Interviewer: What surface of the target does the binder cover?

Designer: A patch of loops and helices on bacterial ribose 5-phosphate isomerase B, where acidic side chains lie beside hydrophobic ones. The structures and every shift in binding discussed here are computed, with no measurement to confirm them.

Interviewer: The target sequence is: MDKDKRIIIGSDHAAFELKEKIKDLLVGLDYEVEDAGTYSTTSVNYADFGKKVAKAVSDGTFDRGILLCGTGIGMSMQANRFKGVRAALCSDIFSVRMSRQHNDANILVMGGRVIGDILAFELVREWLDTPFEGGRHLDRILSLDEVG

The starting binder, a 71-residue minibinder, is: NYLSGEQLRAMQAFVDAAHREYRGKRAPESMRATLEAALAQLKQLNLESYSVEDRRRILRVKLIIRGVLAQ

Folding the sequences together gives this model.
């Protein structure tokens, strides 16, 4: 049994359909997926999916999470307010690789208005498959935790 | 499936030392096996039964272990 195969995912209503497709992708890769919302395409504004995902990663309930919204900019800022969260807003393969290799990103953020489905699937696959490199990058990450 | 605060602090001291010793190089296989076992043990802890301080310690220890083992 591999506890590292658990992902918590969330989206706003605008990225709901992309989130459902990414859930299917993750299940196909043998991940257990927790869906923090939103749960429909309707504009129910009370879903606090961003905080749910960030808190779950921050407190160690999940090792990693995925957040989807319009541009992803505000969501990445919000998630990074949680201690221990390293949320990375990515729209290309290079940034996804660097987010993992050099920064041990534990939340992938993507903007559904910025990228299409096919690229999003490629980013998720790459993000899941790219290991952290450790070494001097560990030192930098530990110093980030010192700032708070 | 439970580590006391004292055991967690001892584990933190151990992994901090491993990080200092093996920064920038691959740890010996015996050390790697020890770190893998520690990581597996930490992954099984019920974090909701721990204080915020101890939970932060667990997550930091796990991060350091993964960083050492990545090399």
């Amino acid at each position: 049994m591999d506890k590292d195969k658990r992902i918590i995912i969330g989206s706003d209503h605008a990225a709901f359909e992309l989130k459902e497709k990414i859930k299917d992708l993750l299940v196909g890769l043998d991940y257990e997926v927790e869906d923090a919302g939103t749960y429909s395409t309707t504009s129910v504004n009370y879903a606090d999916f961003g905080k749910k995902v960030a808190k779950a990663v921050s407190d160690g309930t999940f090792d990693r999470g995925i957040l989807l919204c319009g541009t992803g900019i505000g969501m990445s800022m919000q998630a990074n307010r949680f201690k221990g969260v390293r949320a990375a807003l990515c729209s290309d393969i290079f940034s996804v690789r660097m987010s993992r290799q050099h920064n041990d990103a534990n939340i992938l953020v993507m903007g559904g208005r910025v990228i299409g489905d096919i690229l999003a699937f490629e980013l998720v696959r790459e993000w899941l498959d790219t290991p952290f490199e450790g070494g001097r990058h560990l030192d930098r990450i530990l110093s980030l935790d010192e700032v708070g | 499936n439970y580590l006391s605060g004292e055991q967690l602090r001892a584990m933190q001291a151990f992994v901090d030392a491993a990080h200092r010793e093996y920064r920038g190089k691959r740890a010996p296989e015996s050390m790697r096996a020890t770190l893998e076992a520690a990581l597996a043990q930490l992954k099984q802890l019920n974090l909701e039964s721990y204080s915020v301080e101890d939970r932060r310690r667990i997550l930091r220890v796990k991060l350091i272990i993964r960083g050492v083992l990545a090399q």

Does D16E/K43R strengthen its hold on the target?

Designer: Yes, predicted binding improves, and both changes are kept. In the binder's second helix, Arg43 retains lysine's salt bridge to target Asp4 and also packs against it, while binder Arg56 gains a bridge to target Asp59. Position 16, in the first helix, makes no lasting contact either way. Arginine is the likelier contributor, though the changes come together.

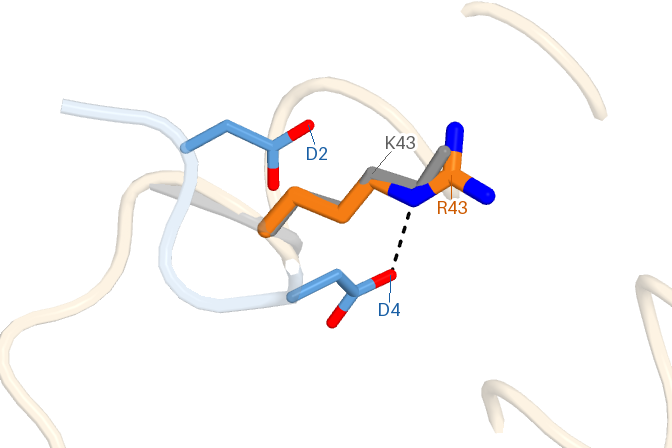
K43R near target Asp2 and Asp4, with the old side chain gray, the new one orange and target residues blue. Here and below, any dashes link polar atoms that lie close in one sampled model; the description keeps to bonds found in a majority of the models.

Interviewer: A colleague thinks R43E binds more poorly than the best design so far. Is that true?

Designer: Yes, the prediction is weaker. Glutamate loses both the salt bridge and the packing with target Asp4, presumably because two negative charges make poor partners.

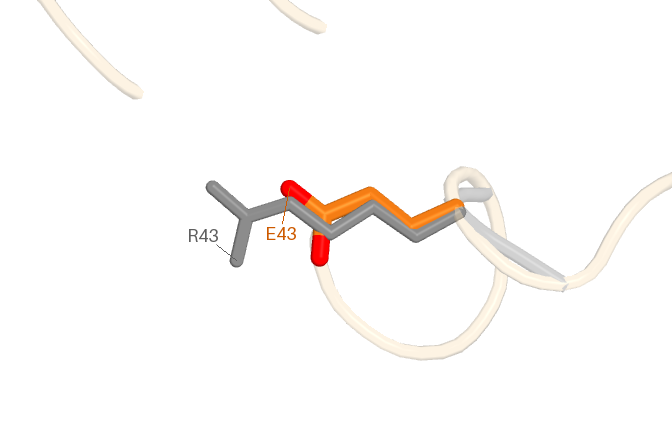
R43E, with no target residue close enough to draw.

Interviewer: How would you rate L59F?

Designer: Harmful, most likely. Leu59, in the binder's third helix, rests against target Gly60 and Asp63. Phenylalanine only grazes these and their neighbors, so the larger, rigid ring seems to fit less snugly.

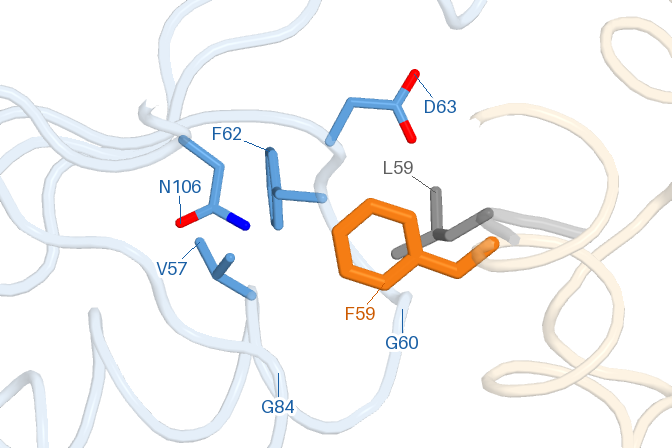
L59F among target residues including Val57, Gly60 and Asp63.

Interviewer: Does R23N/R43Q tighten binding?

Designer: No, modelled binding gets weaker. Arg23, in a binder loop, trades its salt bridge and packing with target Asp139 for a hydrogen bond. Gln43 likewise offers target Asp4 a hydrogen bond in place of a bridge. Neutral amides still reach both aspartates, but losing the charge probably costs something at one or both.

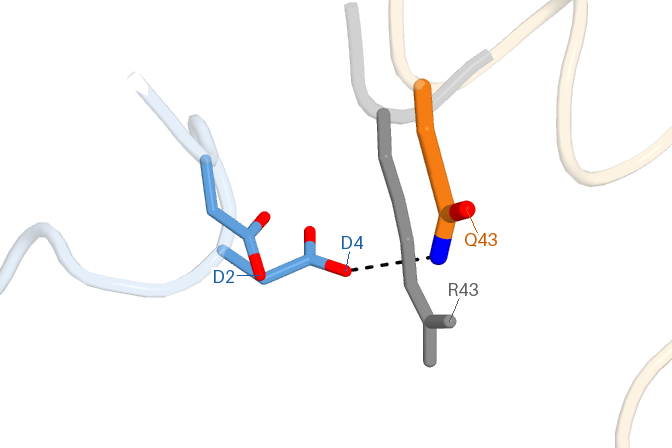
R43Q near target Asp2 and Asp4.

Interviewer: Is R56V/R60Q/R66Q a poorer binder, as my colleague suspects?

Designer: Yes, it is predicted to be far poorer. These third-helix arginines had separate jobs: Arg56 bonded to target Ser58 and Asp59, Arg60 lay against target Leu142, and Arg66 paired with target Asp104. The variant has no reliable placement on the target, so I cannot say which loss matters most.

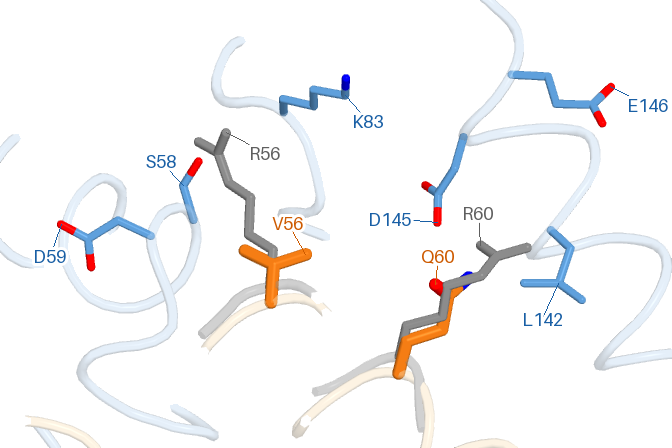
R56V and R60Q near target Ser58, Asp59, Lys83 and Leu142.

Interviewer: What is your rating of K62R?

Designer: Beneficial, most likely, and it joins the best design so far. In the third helix, lysine bridged target Asp4 and Asp63, whereas arginine bridges only Asp63. That alone doesn't explain a gain. The benefit may lie in surrounding adjustments, as binder Arg43 picks up target Asp63 and binder Arg60 picks up target Glu146.

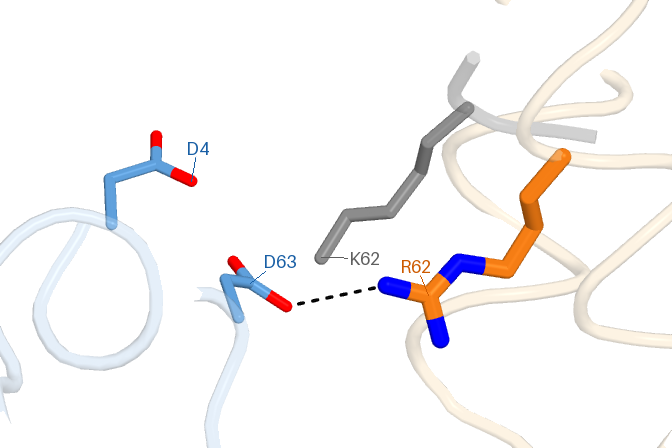
K62R near target Asp4 and Asp63.

Interviewer: Does R60I improve the hold?

Designer: No, computed binding stays roughly where it was, so Arg60 remains. Isoleucine gives up the salt bridge to target Glu146 and only brushes target Leu142, which suggests neither arginine contact is essential.

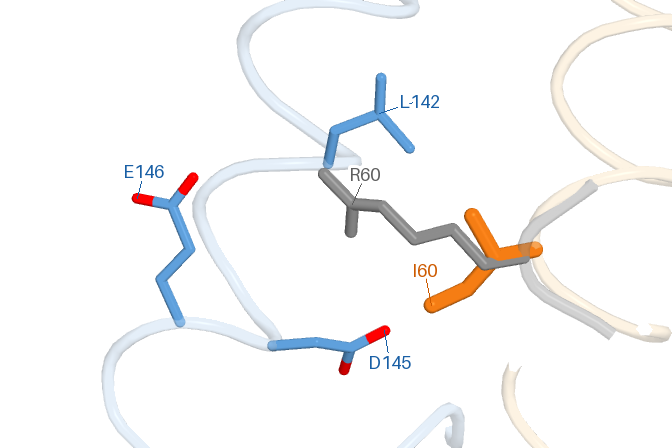
R60I near target Leu142, Asp145 and Glu146.

Interviewer: My colleague expects R56K/R66E to bind less well. Do you agree?

Designer: Yes, and the predicted drop is large. Lys56 lies against target Lys83 much as arginine did, though with like charges close together. Glu66 loses the salt bridge to target Asp104 and finds no partner, even with target Arg86 and Arg100 nearby. I suspect that lost bridge, but the changes aren't separated.

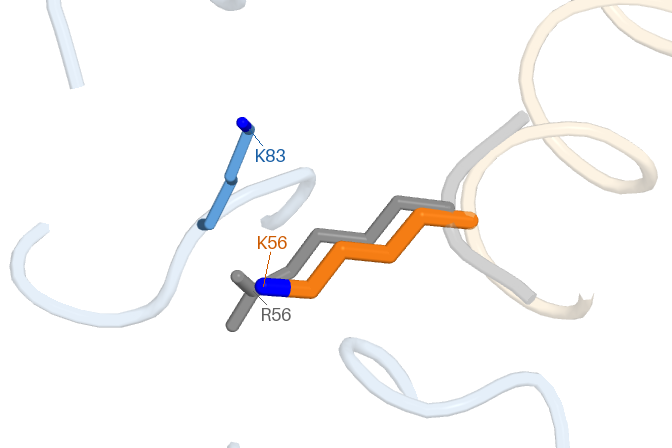
R56K beside target Lys83.

Interviewer: How does R43H/R56I/L59Y rate?

Designer: Very harmful, by the prediction. His43 loses the bridges to target Asp4 and Asp63 and merely skims the start of the target chain. Ile56 still leans on target Lys83, and Tyr59 keeps leucine's packing while adding a hydrogen bond to the backbone of target Gly60. Binder Gly67 also loses its backbone bond to target Gly135. The new bond apparently cannot offset the losses.

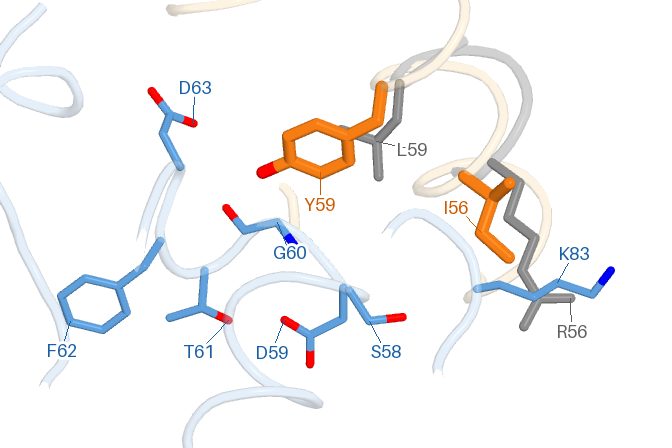
L59Y and R56I near target Asp59, Gly60 and Lys83.

Interviewer: Does G67D strengthen binding?

Designer: No, predicted binding is much weaker. Gly67 brings the binder's third helix close enough for a backbone hydrogen bond with target Gly135. With aspartate, no dependable arrangement emerges. There is probably little room for a side chain against that target loop.

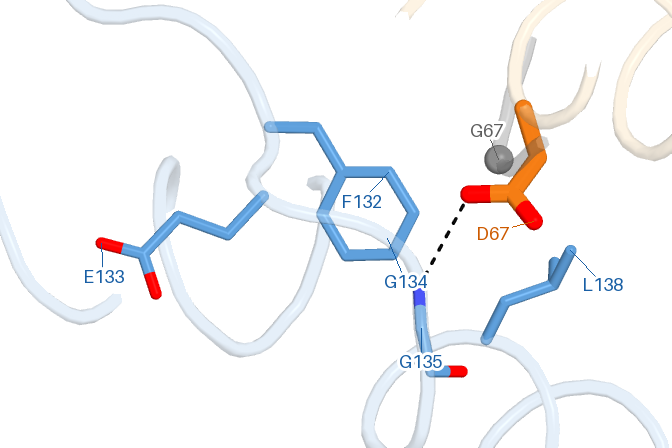
G67D near target residues Phe132 to Gly135 and Leu138.

Interviewer: Would my colleague be right to expect poorer binding from L59A/R66S?

Designer: Yes, far poorer in the model. Alanine gives up leucine's packing on target Asp59 and Gly60, and serine gives up the bridge to target Asp104. Both seem too short to reach their partners, and either could account for the decline.

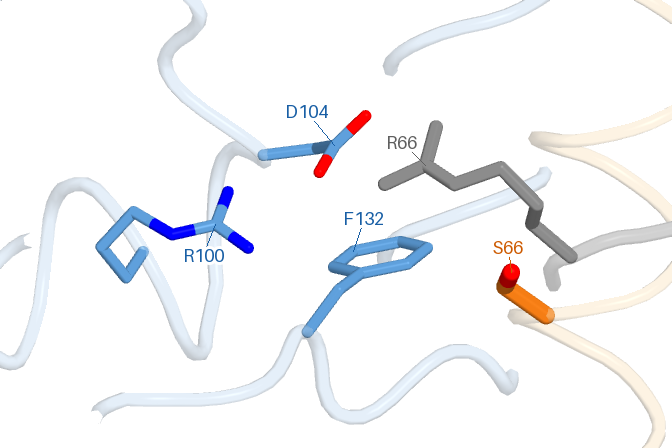
R66S near target Arg100, Asp104 and Phe132.

Interviewer: How do you rate H19E/G24I?

Designer: Most likely very harmful. His19, in the binder's first helix, lies on target Leu138 and hydrogen-bonds to target Asp139. Glutamate keeps the packing but replaces that bond with a like-charge encounter. In the following binder loop, Ile24 loses glycine's faint contact with target Gly135, and the Gly67 backbone bond goes too. Repulsion, a disturbed loop or both could be responsible.

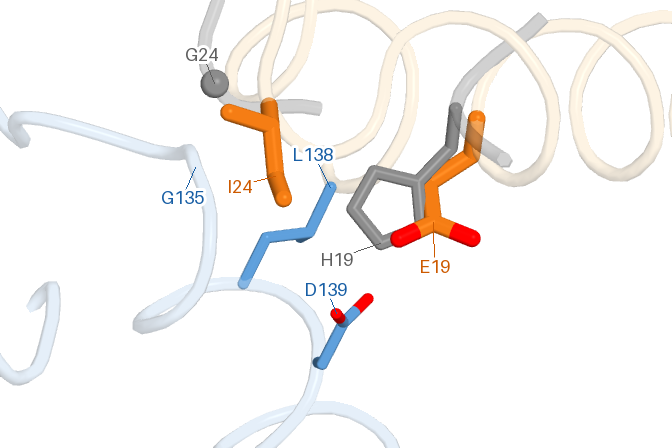
H19E and G24I near target Gly135, Leu138 and Asp139.

Interviewer: Does T34V/L47R/R62K give a stronger hold?

Designer: Yes, predicted binding strengthens, and all three are carried forward. Leu47, in a binder loop, simply rested on target Gly60. Arginine hydrogen-bonds to that residue's backbone, bridges target Asp63 and packs against target Lys3. The restored Lys62 reaches target Asp4 as well as Asp63, while position 34, in the second helix, stays out of contact. Arg47 is a plausible source of the gain, though it isn't isolated here.

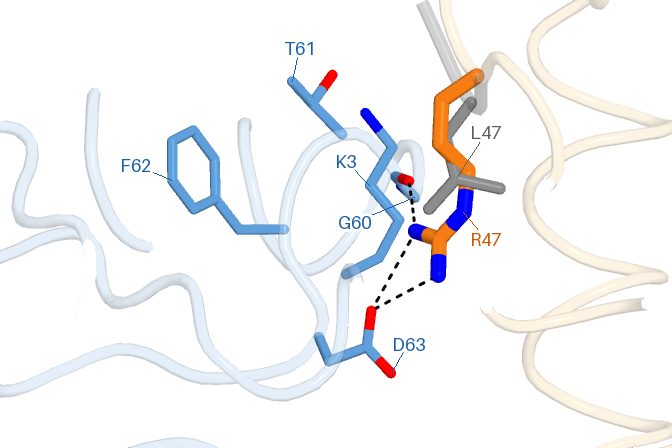
L47R near target Lys3, Gly60 and Asp63.

Interviewer: Is R23I/L45W/K62R weaker than the best design so far, as my colleague believes?

Designer: Yes, it is predicted to be much weaker. Ile23 abandons the salt bridge to target Asp139 and settles against target Gly135 and Arg136. At binder loop position 45, tryptophan just exchanges a glancing contact with target Lys3 for one with Gly60. Arg62 keeps both of lysine's bridges and looked favorable earlier, so suspicion falls on the other two, especially the lost charge at 23.

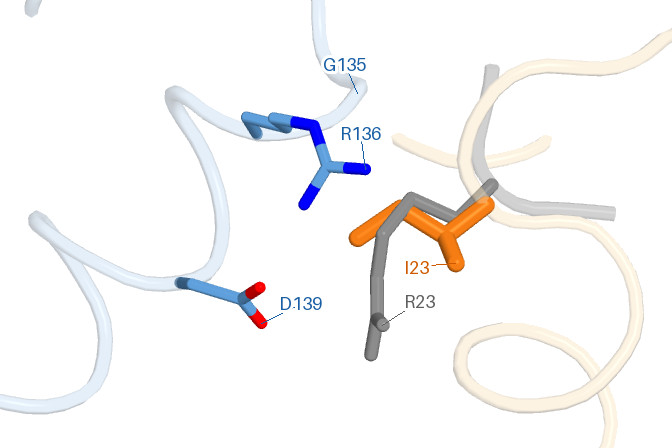
R23I near target Gly135, Arg136 and Asp139.

Interviewer: What rating does I64M/G67A get?

Designer: Strongly harmful, most likely. Ile64, in the third helix, spans target Leu138 and Leu142, while methionine touches only Leu138. Ala67 presses on target Phe132 and Leu138, which glycine only brushed. More contact need not mean a better fit: even a methyl group may crowd this spot, although the methionine could also be to blame.

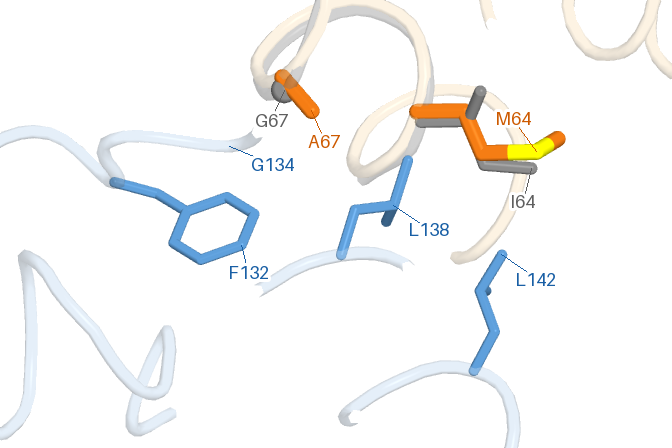
G67A and I64M near target Phe132, Leu138 and Leu142.

Interviewer: Does L63S help the binder hold on?

Designer: No, computed binding falls sharply. Leu63, also in the third helix, nestles against target Asp104, Phe132 and Leu138. Serine hydrogen-bonds to Asp104 but leaves the two hydrophobic residues, and binder Arg66 loses its bridge to Asp104. This single change suggests that a small polar group cannot replace the nonpolar packing.

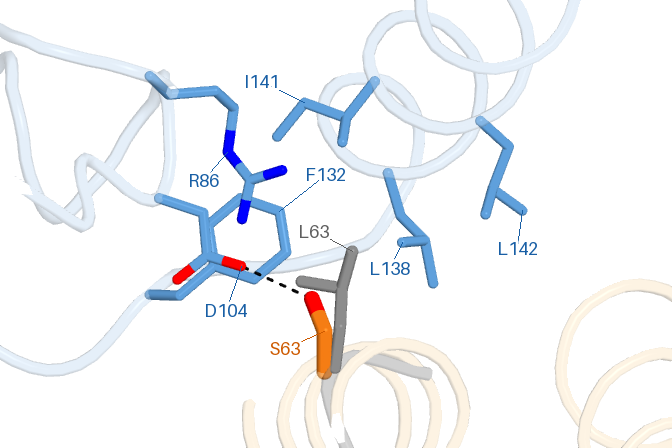
L63S near target Asp104, Phe132 and Leu138.

Interviewer: My colleague thinks G67K/A70R binds more poorly. What is your view?

Designer: The prediction agrees, by a wide margin. Gly67 skimmed the target loop from Phe132 to Gly135, and Ala70, near the end of the binder's third helix, rested on target Glu133. With two long side chains there, the binder has no convincing placement. Arginine might seem a natural partner for Glu133, but crowding probably dominates, consistent with the other substitutions at 67.

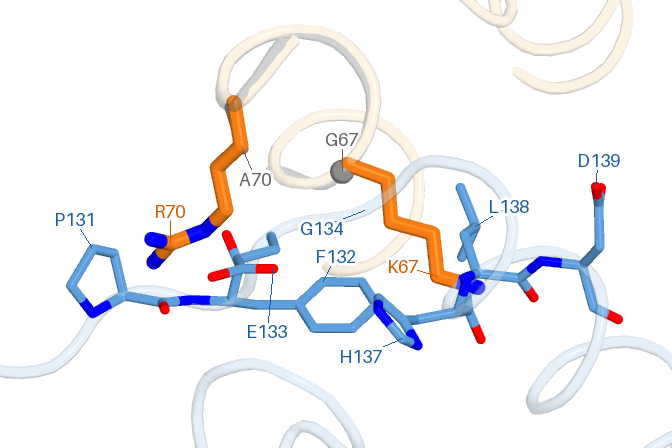
G67K and A70R near target Phe132, Glu133, Gly134 and Leu138.

Interviewer: How would you judge R47N?

Designer: Harmful, most likely. Asparagine hydrogen-bonds to the backbone of target Gly60 and Thr61, but loses arginine's bridge to target Asp63 and its packing on target Lys3. Backbone bonds seem an incomplete substitute for charge and reach.

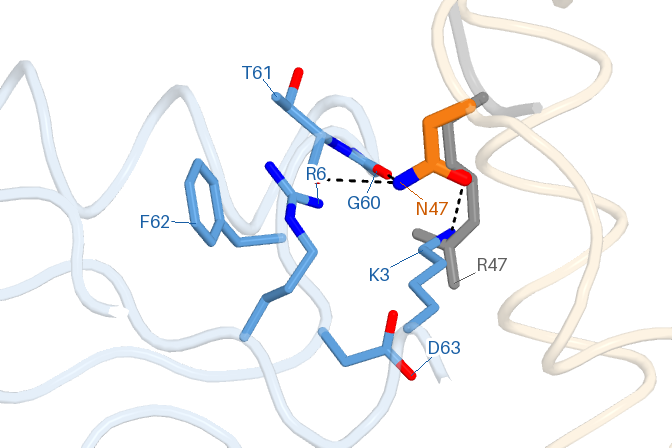
R47N near target Lys3, Gly60, Thr61 and Asp63.

Interviewer: Does R47F strengthen the hold?

Designer: No, predicted binding is far weaker. The ring lies against target Arg6 and Thr61, with neither the bridge to target Asp63 nor the backbone bond to target Gly60. Asparagine keeps backbone bonding and suffers less, which suggests both polar interactions count.

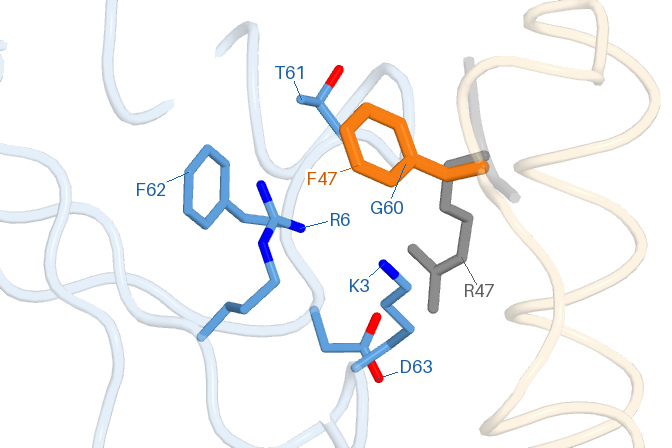
R47F near target Arg6, Thr61 and Asp63.

Interviewer: Which design comes out best overall?

Designer: The one carrying D16E/T34V/K43R/L47R, with position 62 back at lysine. It is predicted to bind far better than the starting binder, with a confidently modelled interface.

Its sequence is: NYLSGEQLRAMQAFVEAAHREYRGKRAPESMRAVLEAALAQLRQLNRESYSVEDRRRILRVKLIIRGVLAQ

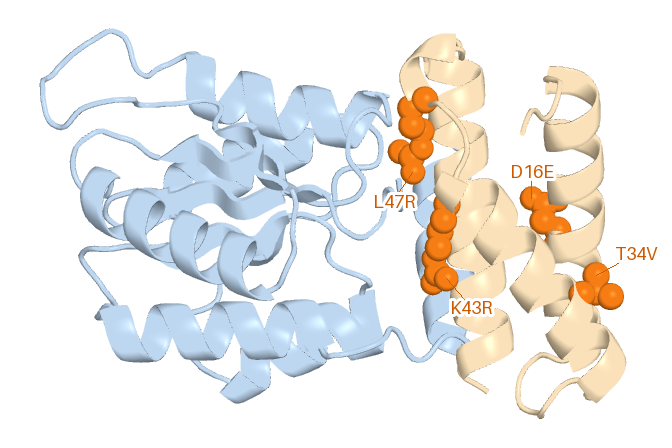
The final complex, with the target pale blue, the binder pale orange and side chains that differ from the start as orange spheres.

Interviewer: So what does this target want from a binder?

Designer: The predictions favor long, positive side chains facing its aspartates. Binder Arg43 and Arg47 serve target Asp4 and Asp63, joined by position 62, where the preference for lysine or arginine may depend on the neighbors. Arg23 and His19 facing target Asp139, Arg66 facing Asp104, and Arg56 facing Ser58 and Asp59 also look worth keeping, though they are only ever changed alongside other residues.

They also favor aliphatic packing from the third helix: Leu59 on target Gly60, Leu63 on target Phe132 and Leu138, and probably Ile64 on target Leu138 and Leu142. Binder position 67 does best as glycine, close against the target loop, while position 60 tolerates isoleucine. They disfavor acidic or neutral replacements for the arginines facing target aspartates, aromatic rings at 47 or 59, a small polar residue at 63, and added bulk at 67.